# Side-chain swaps in a nanobody against a bacterial HIT domain-containing protein

The surface covered by this nanobody lay near the N-terminus of its target, a bacterial HIT domain-containing protein. There a short helix ran through a loop into a strand, presenting hydrophobic side chains, acidic groups and exposed backbone. Every structure and binding outcome below was computed, and none was backed by experiment.

Target sequence: MTDCVFCRIIATELPADVVAEDDEFLAFRDVQPRAKTHVLIVPKLHVDNLDGWLASGGSSDRMLTFVTTIAAQEGVSGRYRLITNVGEDAGQTVPHLHWHVLAGPRLPGF

Starting nanobody: QVQLVESGGRLVQTGGSLRLSCAASGDTSSITYTGWFRQAPGKEREFVAAINKRGTRKYYADSVAGRFTISRDNAKNTVALQMNSLKPEDTAIYYCAALRAANYRWEPDYWGQGTQVTVSS

Computed backbone of the complex, before any changes:
């Protein structure tokens, strides 16, 4: 059985460049950034994706508030792209809900 | 391009306390964790403790949890290990180590030369 890499980062089993967290969410830098700012935001509760988050009863207001807090801390309020991929066909490679916060010049195209 | 220098290792009695320090110099901008490993005679090097660059996440091996405390002073670019309630099995060379988070792996990129801690009966 494959362990979830993000759960292991949350549990401090694996290292990551953590930039912020609260009791529900963790923000850390992507190790292969696609932009000048590339932060991953994950719930500490393991859910596979956005559909799983809603099924778990999680607060989307809390999650999106955390996202906007991170964008402000990174100096990119009003100047970022927010992405979450739902499922393998959409490009999700880690089956733990994560948002990409991307900012800076020359963001990748759709 | 990162240098790590440990200090503070010495002989102490069982039950005693000791504080180790690690000074970092050079280009430390990519370092995400700094911490301590130790190697006892005849054993492999083992993880002891680590602290992230913000000081907000700390990790301890089970064998030292509750007795050792890791801390950092960013103004001095140093990381310290406070070791309390020392036991003879804590005898080892203690290495400061630093990690860039390149692959989410606990594989330090930089090592100090080590400082000897000896705990006598």
């Amino acid at each position: 059985m494959t362990d979830c890499v993000f759960c292991r980062i949350i549990a401090t089993e694996l290292p990551a460049d953590v930039v912020a967290e609260d009791d529900e969410f963790l923000a850390f830098r992507d190790v292969q950034p696609r932009a000048k700012t590339h932060v991953l935001i994950v719930p500490k509760l393991h859910v596979d994706n956005l559909d799983g988050w809603l099924a778990s009863g999680g607060s989307s207001d809390r999650m999106l508030t955390f996202v906007t807090t991170i964008a402000a801390q990174e100096g990119v309020s009003g100047r970022y792209r927010l992405i979450t991929n739902v499922g393998e066909d959409a490009g999700q490679t880690v089956p733990h809900l994560h948002w990409h916060v991307l900012a800076g010049p020359r963001l990748p195209g759709f | 391009q990162v240098q790590l220098v440990e200090s503070g290792g010495r002989l102490v009695q069982t039950g005693g306390s000791l504080r180790l320090s690690c000074a970092a110099s050079g280009d430390t901008s990519s370092i995400t964790y700094t911490g301590w490993f130790r190697q006892a005679p005849g054993k492999e090097r083992e993880f002891v403790a680590a602290i992230n660059k913000r000081g907000t996440r700390k990790y301890y091996a089970d064998s030292v949890a509750g007795r050792f405390t890791i801390s950092r002073d960013n103004a001095k670019n140093t990381v310290a290990l406070q070791m309390n309630s020392l036991k003879p099995e804590d005898t080892a060379i203690y290495y400061c180590a630093a990690l860039r988070a390149a692959n989410y792996r606990w594989e330090p990129d930089y090592w100090g030369q080590g400082t000897q801690v000896t705990v006598s009966s």

Residues were numbered sequentially along each chain, not by an antibody scheme. All swaps were in the binder's complementarity-determining regions (CDRs). Each variant was made from, and compared with, the best design so far, called the template.

## p.Arg57Tyr and p.Tyr59Phe

In CDR2, Arg57 hydrogen-bonded to the target's backbone at Ile9 and Ile10, lay against Val18 and formed a salt bridge with Glu21. Binder Tyr59 rested on target Thr12. The variant was expected to be a far weaker binder and was dropped. It had no reliable binding pose, possibly because tyrosine could not replace the salt bridge, though either swap might have contributed.

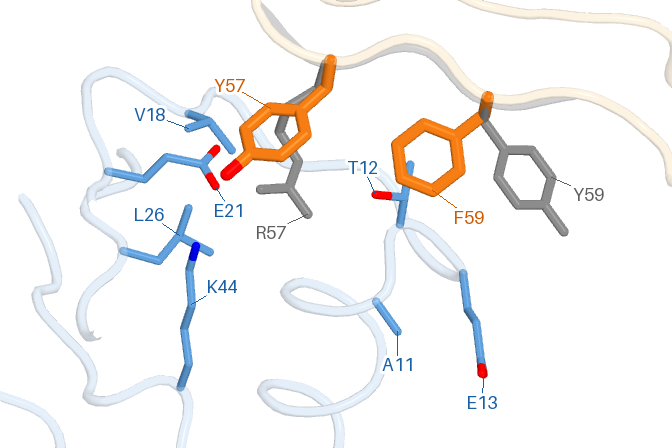
The p.Arg57Tyr and p.Tyr59Phe swaps overlaid on the template's pose, with old side chains gray, new ones orange and target residues, including Thr12 and Glu21, blue. Dashes in these pictures mark polar contacts in a single prediction; only those that persist from model to model count as bonds in the text.

## p.Ala101Val

Ala101, in CDR3, only grazed target Ala16 and Val31. Valine was superior by the score, and this variant became the template. The larger side chain settled against target Pro15 and Ala16, probably burying more nonpolar surface. Binder Tyr59 also reached Pro15, while Tyr33 and Leu99 lost touch with it and Thr32 left target Asp17.

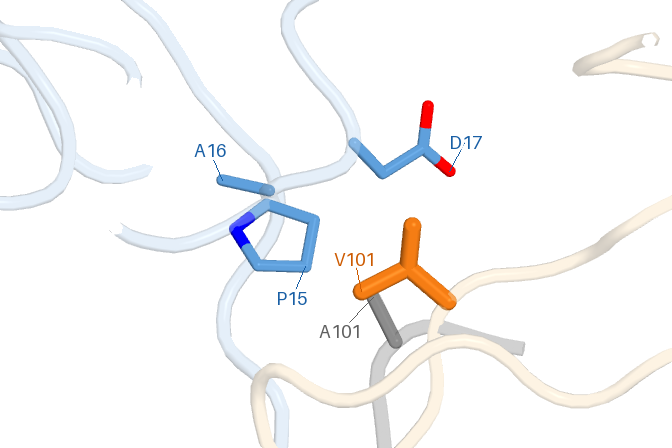
The p.Ala101Val swap beside target Pro15, Ala16 and Asp17.

## p.Arg57Ser

Arg57 now engaged the target's Ile9 backbone, Val18 and Glu21. Serine was predicted to destabilize the complex severely and was rejected. No dependable pose emerged, presumably because a short, neutral side chain could neither span these sites nor pair with the glutamate's charge.

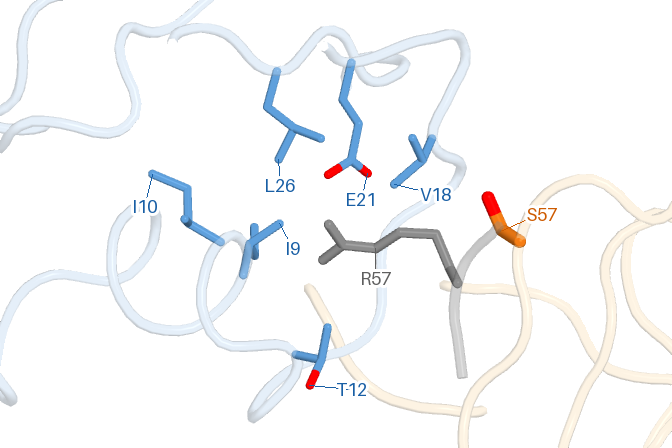
The p.Arg57Ser swap with target Ile9, Val18 and Glu21.

## p.Arg57Val and p.Arg105Tyr

This variant replaced Arg57, the partner of target Glu21, and CDR3's Arg105, which skimmed target Pro15. It was far inferior by the score, so the template stood. Its placement was uncertain. Losing Arg57 could have sufficed, leaving the effect of Tyr105 unknown.

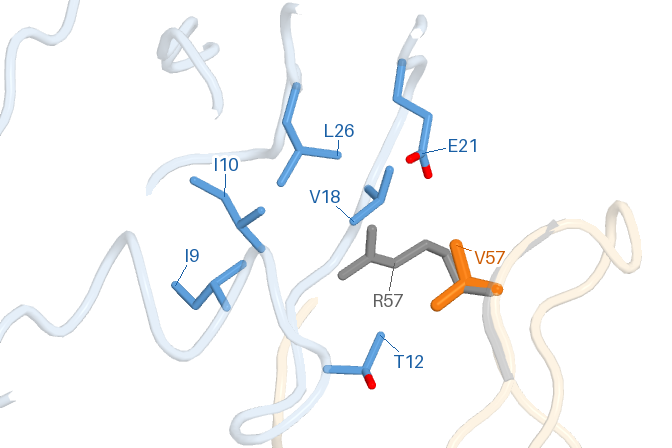
The p.Arg57Val swap overlaid on the template's pose, near target Val18 and Glu21.

## p.Arg54Lys and p.Lys58Arg

In CDR2, Arg54 hydrogen-bonded to the backbone of target Val19, and Lys58 brushed target Thr12. The variant was about level by the score and was not adopted. Lys54 made no lasting contact and Arg58 stayed marginal, suggesting that the Val19 bond contributed little.

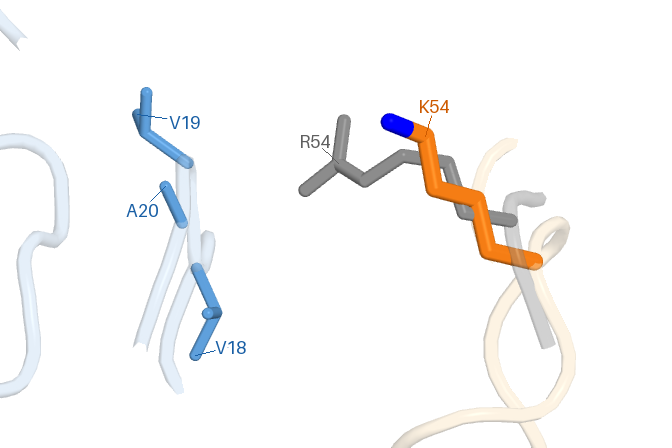
The p.Arg54Lys swap beside target Val18, Val19 and Ala20.

## p.Lys58Arg and p.Tyr104Leu

Lys58 hardly met target Thr12, whereas CDR3's Tyr104 covered target Val5, Ile9 and Val31. The swaps were predicted to leave the complex about as stable, and the template stayed. Arg58 remained peripheral and Leu104 retained only Val31, so the ring's wider reach appeared dispensable.

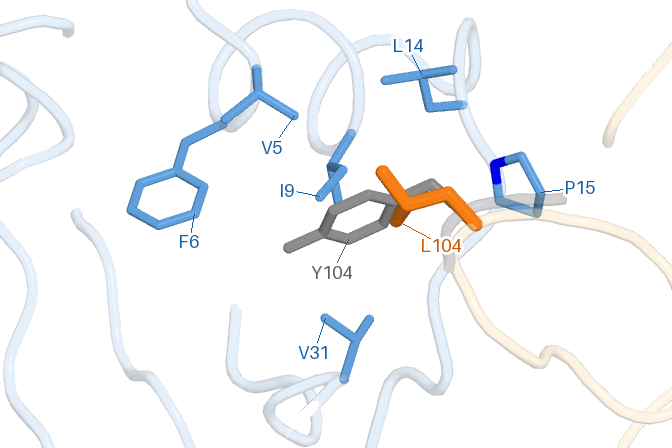
The p.Tyr104Leu swap with target Val5, Ile9 and Val31.

## p.Val101Gln and p.Tyr104Asp

Val101 sat on target Pro15 and Ala16, and Tyr104 on target Val5, Ile9 and Val31. This variant was expected to be a much weaker binder and was discarded. It lacked a trustworthy pose. Burying polar groups against nonpolar surface costs them their hydration, which may have counted against either swap.

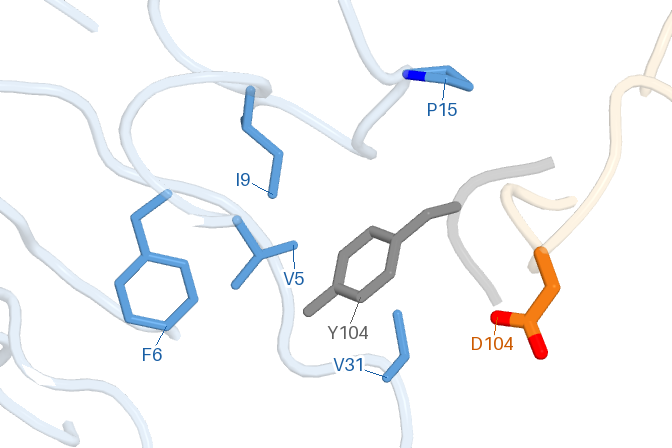
The p.Tyr104Asp swap overlaid on the template's pose, near target Val5, Ile9 and Val31.

## p.Thr32Lys and p.Ala102Val

Neither Thr32 in CDR1 nor Ala102 in CDR3 touched the target consistently. Together, the swaps were predicted to stabilize the complex, and both entered the template. Lys32 formed a salt bridge with target Asp17, despite the like charge of target Arg29 nearby, and binder Lys58 gained a backbone hydrogen bond to target Thr12. Val102 made no stable contact. The new charge pair was a plausible explanation, but it was not tested alone.

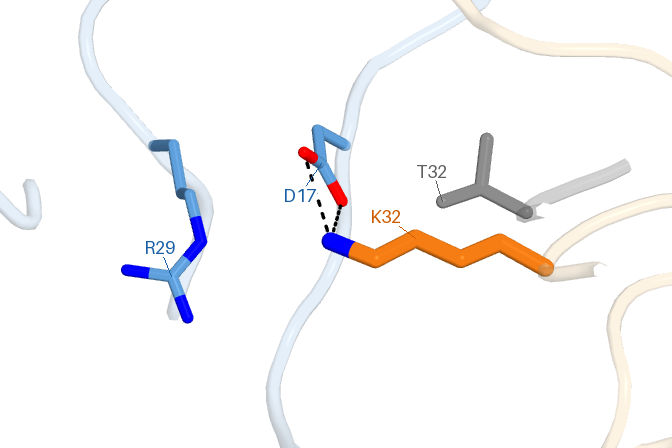
The p.Thr32Lys swap with target Asp17 and Arg29.

## p.Arg57Tyr

In the new template, Arg57 bonded to the target's Ile9 and Ile10 backbone, leaned on Val18 and Leu26, and paired with Glu21. Tyrosine was far inferior by the score and was not kept. The binder could not be placed reliably. Bulk and a hydroxyl were apparently no substitute for arginine's charge and multiple hydrogen-bond donors.

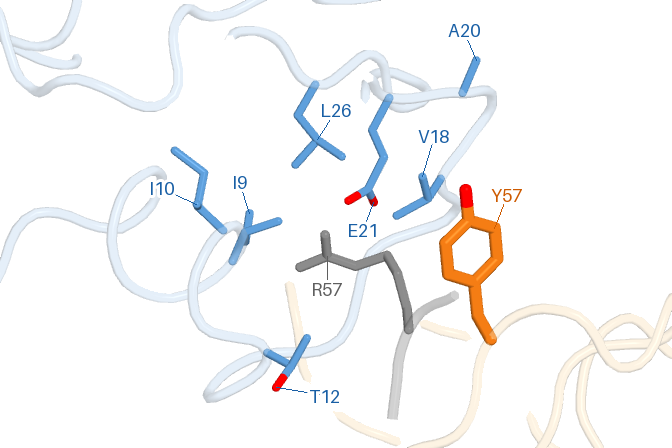
The p.Arg57Tyr swap among target Ile9, Ile10, Glu21 and Leu26.

## p.Tyr104Leu

Tyr104 now touched target Val5, Ile9, Leu14 and Val31. The leucine variant was expected to be a comparable binder, leaving the template unchanged. Leu104 contacted only Val31, while binder Tyr59 picked up target Leu14. A smaller hydrophobic side chain seemed sufficient here.

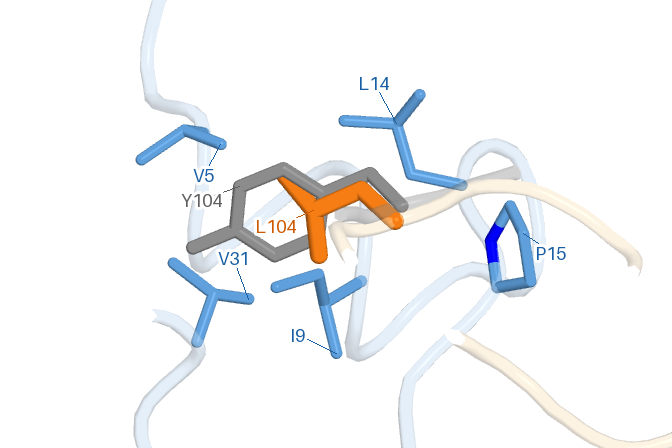
The p.Tyr104Leu swap beside target Ile9, Leu14 and Val31.

## p.Lys32Ser and p.Val101Gly

Lys32 paired with target Asp17, and Val101 nestled against target Pro15 and Ala16. The swaps were predicted to destabilize the complex greatly and were dropped. No convincing pose remained. The likely cause was the loss of a salt bridge and packing on the same target loop, perhaps with glycine also loosening CDR3.

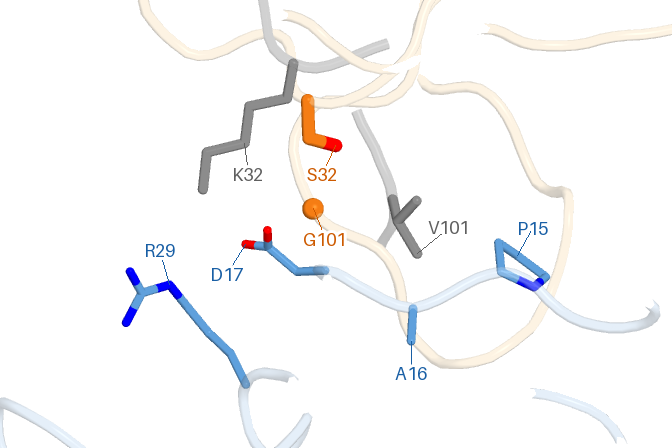
The p.Val101Gly and p.Lys32Ser swaps with target Pro15, Ala16, Asp17 and Arg29.

## p.Lys58Ile and p.Val101Tyr

Lys58 made a backbone hydrogen bond to target Thr12, while Val101 covered target Pro15 and Ala16. The variant was much inferior by the score and was set aside. Its binding geometry was unresolved. Tyrosine may have been too large for valine's space, although isoleucine could also have disturbed CDR2.

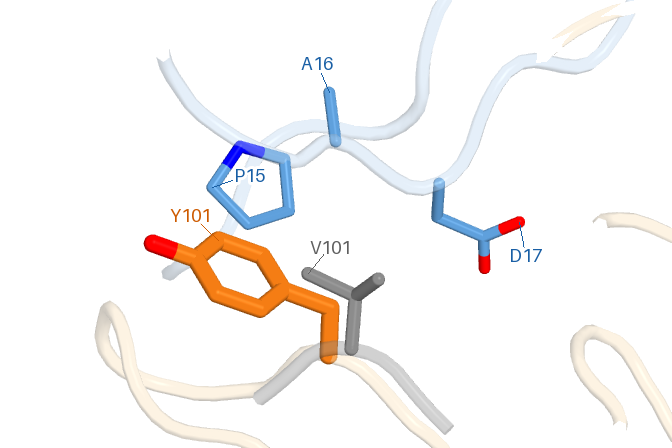
The p.Val101Tyr swap near target Pro15, Ala16 and Asp17.

## p.Tyr33Lys and p.Tyr59Arg

Tyr33, in CDR1, hydrogen-bonded to the target's backbone at Ala16 and Val18, and Tyr59 lay across target Thr12 and Pro15. A far weaker binder was expected from these swaps, so the template held. With no credible pose, the cause was unclear, but flexible, charged side chains may have been poor replacements for one or both rings.

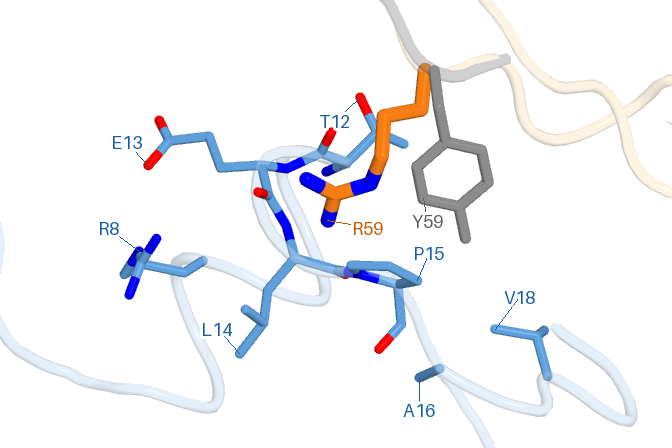
The p.Tyr59Arg swap overlaid on the template's pose, near target Thr12 and Pro15.

## p.Thr34Asp and p.Asn52Leu

Thr34 in CDR1 and Asn52 in CDR2 both lacked persistent target contacts. The variant was expected to be a stronger binder and became the template. Leu52 packed against target Val18, while Asp34 found no regular partner on the target. Binder Lys32 gained a hydrogen bond to the Val18 backbone, and Arg57 added packing against target Ile10, though it now lay near the positive target Lys44. Better coverage of Val18 may have helped, but the two swaps were not separated.

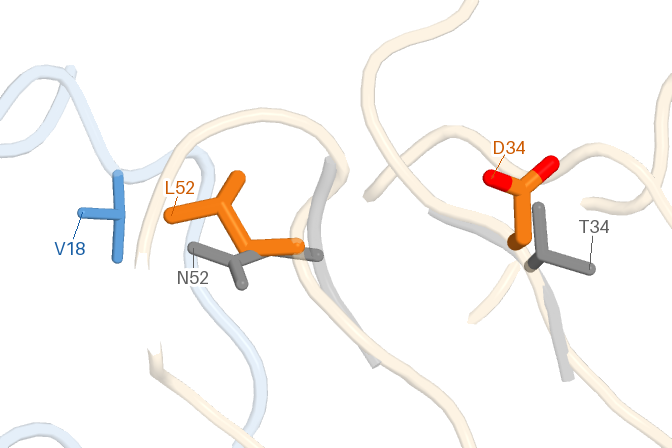
The p.Asn52Leu and p.Thr34Asp swaps with target Val18.

## p.Arg57Tyr and p.Tyr104Ile

Arg57 engaged target Ile9, Ile10, Val18, Glu21 and Leu26, and Tyr104 met target Ile9, Leu14 and Val31. The pair was predicted to destabilize the complex sharply and was rejected. The pose was again uncertain, as with p.Arg57Tyr alone, so little could be inferred about Ile104.

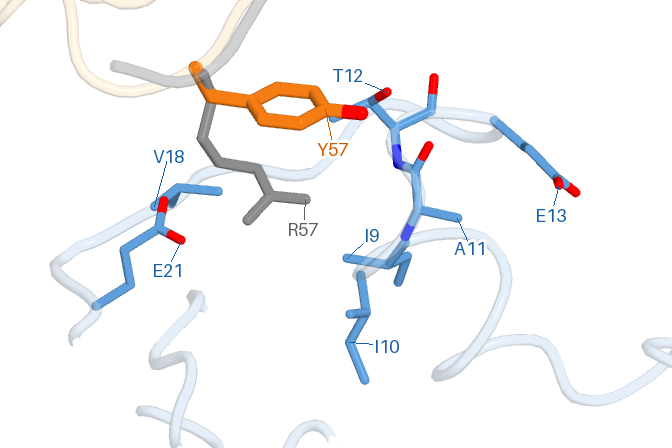
The p.Arg57Tyr swap overlaid on the template's pose, near target Ile10, Val18 and Glu21.

## p.Arg57Lys

Arg57 linked the target's Ile9 and Ile10 backbone to Val18, Glu21 and Leu26. Lysine was inferior by the score and was not retained. It kept the Glu21 salt bridge, the Ile10 hydrogen bond and the Leu26 contact, and reached target Thr12, but lost the Ile9 bond and the packing against Ile10 and Val18. Positive charge therefore seemed to do part of the job, with arginine's broad guanidinium group supplying the rest.

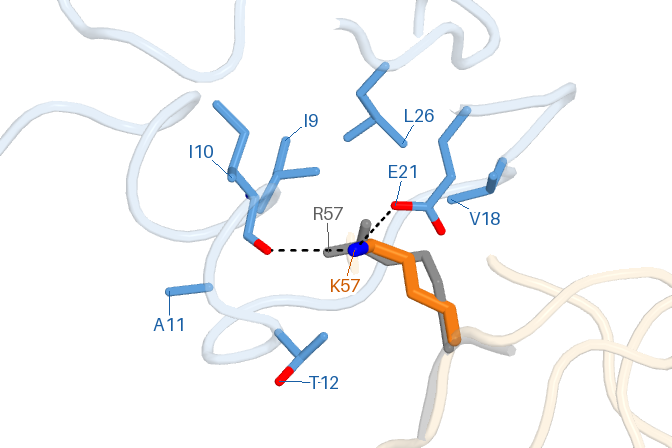
The p.Arg57Lys swap among target Ile9, Ile10, Val18 and Glu21.

## p.Tyr59Ile and p.Asn103Arg

Tyr59 rested on target Thr12 and Pro15, while CDR3's Asn103 scarcely reached target Val31. The variant was expected to be a weaker binder and was not carried forward. Ile59 kept only Thr12, and Arg103 grazed Pro15 and Val31. The binder shifted, bringing Leu99 onto target Pro15 and Tyr104 onto target Ala16 and Phe28. Its Lys32 moved away from target Arg29, but both Lys32 and Tyr33 lost hydrogen bonds to the target's Val18 backbone. The losses may have outweighed the gains.

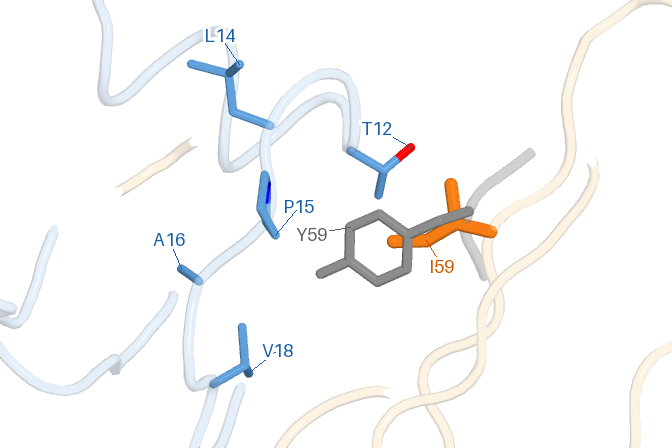
The p.Tyr59Ile swap beside target Thr12, Leu14 and Pro15.

## The final design

The best design carried p.Thr32Lys, p.Thr34Asp, p.Asn52Leu, p.Ala101Val and p.Ala102Val. It was far superior to the start by the score, and its interface was predicted with confidence.

Final nanobody: QVQLVESGGRLVQTGGSLRLSCAASGDTSSIKYDGWFRQAPGKEREFVAAILKRGTRKYYADSVAGRFTISRDNAKNTVALQMNSLKPEDTAIYYCAALRVVNYRWEPDYWGQGTQVTVSS

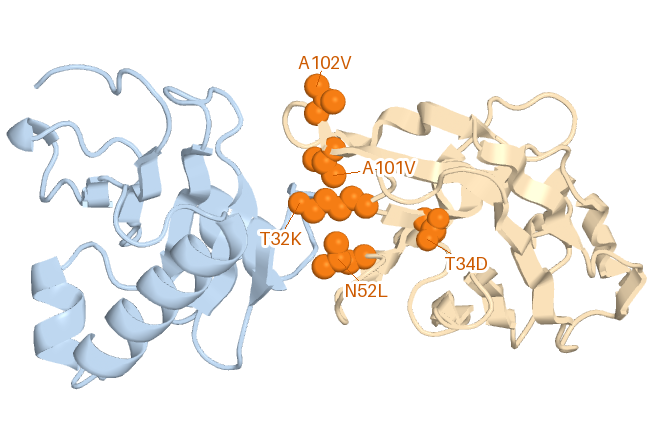
The whole final complex, with the target pale blue, the binder pale orange and side chains that differ from the start as orange spheres.

## What this target wanted from a binder

The predictions most clearly favored arginine at binder position 57, joining the backbone of the target's helix to its Glu21. Even lysine fell short, and every variant with a neutral residue there fared far worse. At position 101 they favored a compact hydrophobic side chain against target Pro15 and Ala16. Valine beat alanine, whereas glycine, glutamine and tyrosine appeared only in unfavorable double swaps.

Paired swaps gave more tentative support to lysine at binder position 32 facing target Asp17, leucine at 52 over target Val18, and tyrosines at 33 and 59 along the target's loop. Position 104 accepted tyrosine or leucine against target Val31, and conservative swaps at 54 and 58 mattered little. Binder Trp106 also lay on target Pro15 but was never varied.

Overall, the predictions favored keeping both salt bridges and the backbone bonds made by positions 32, 33 and 57, while avoiding polar groups on the nonpolar patches and large changes of size at 101.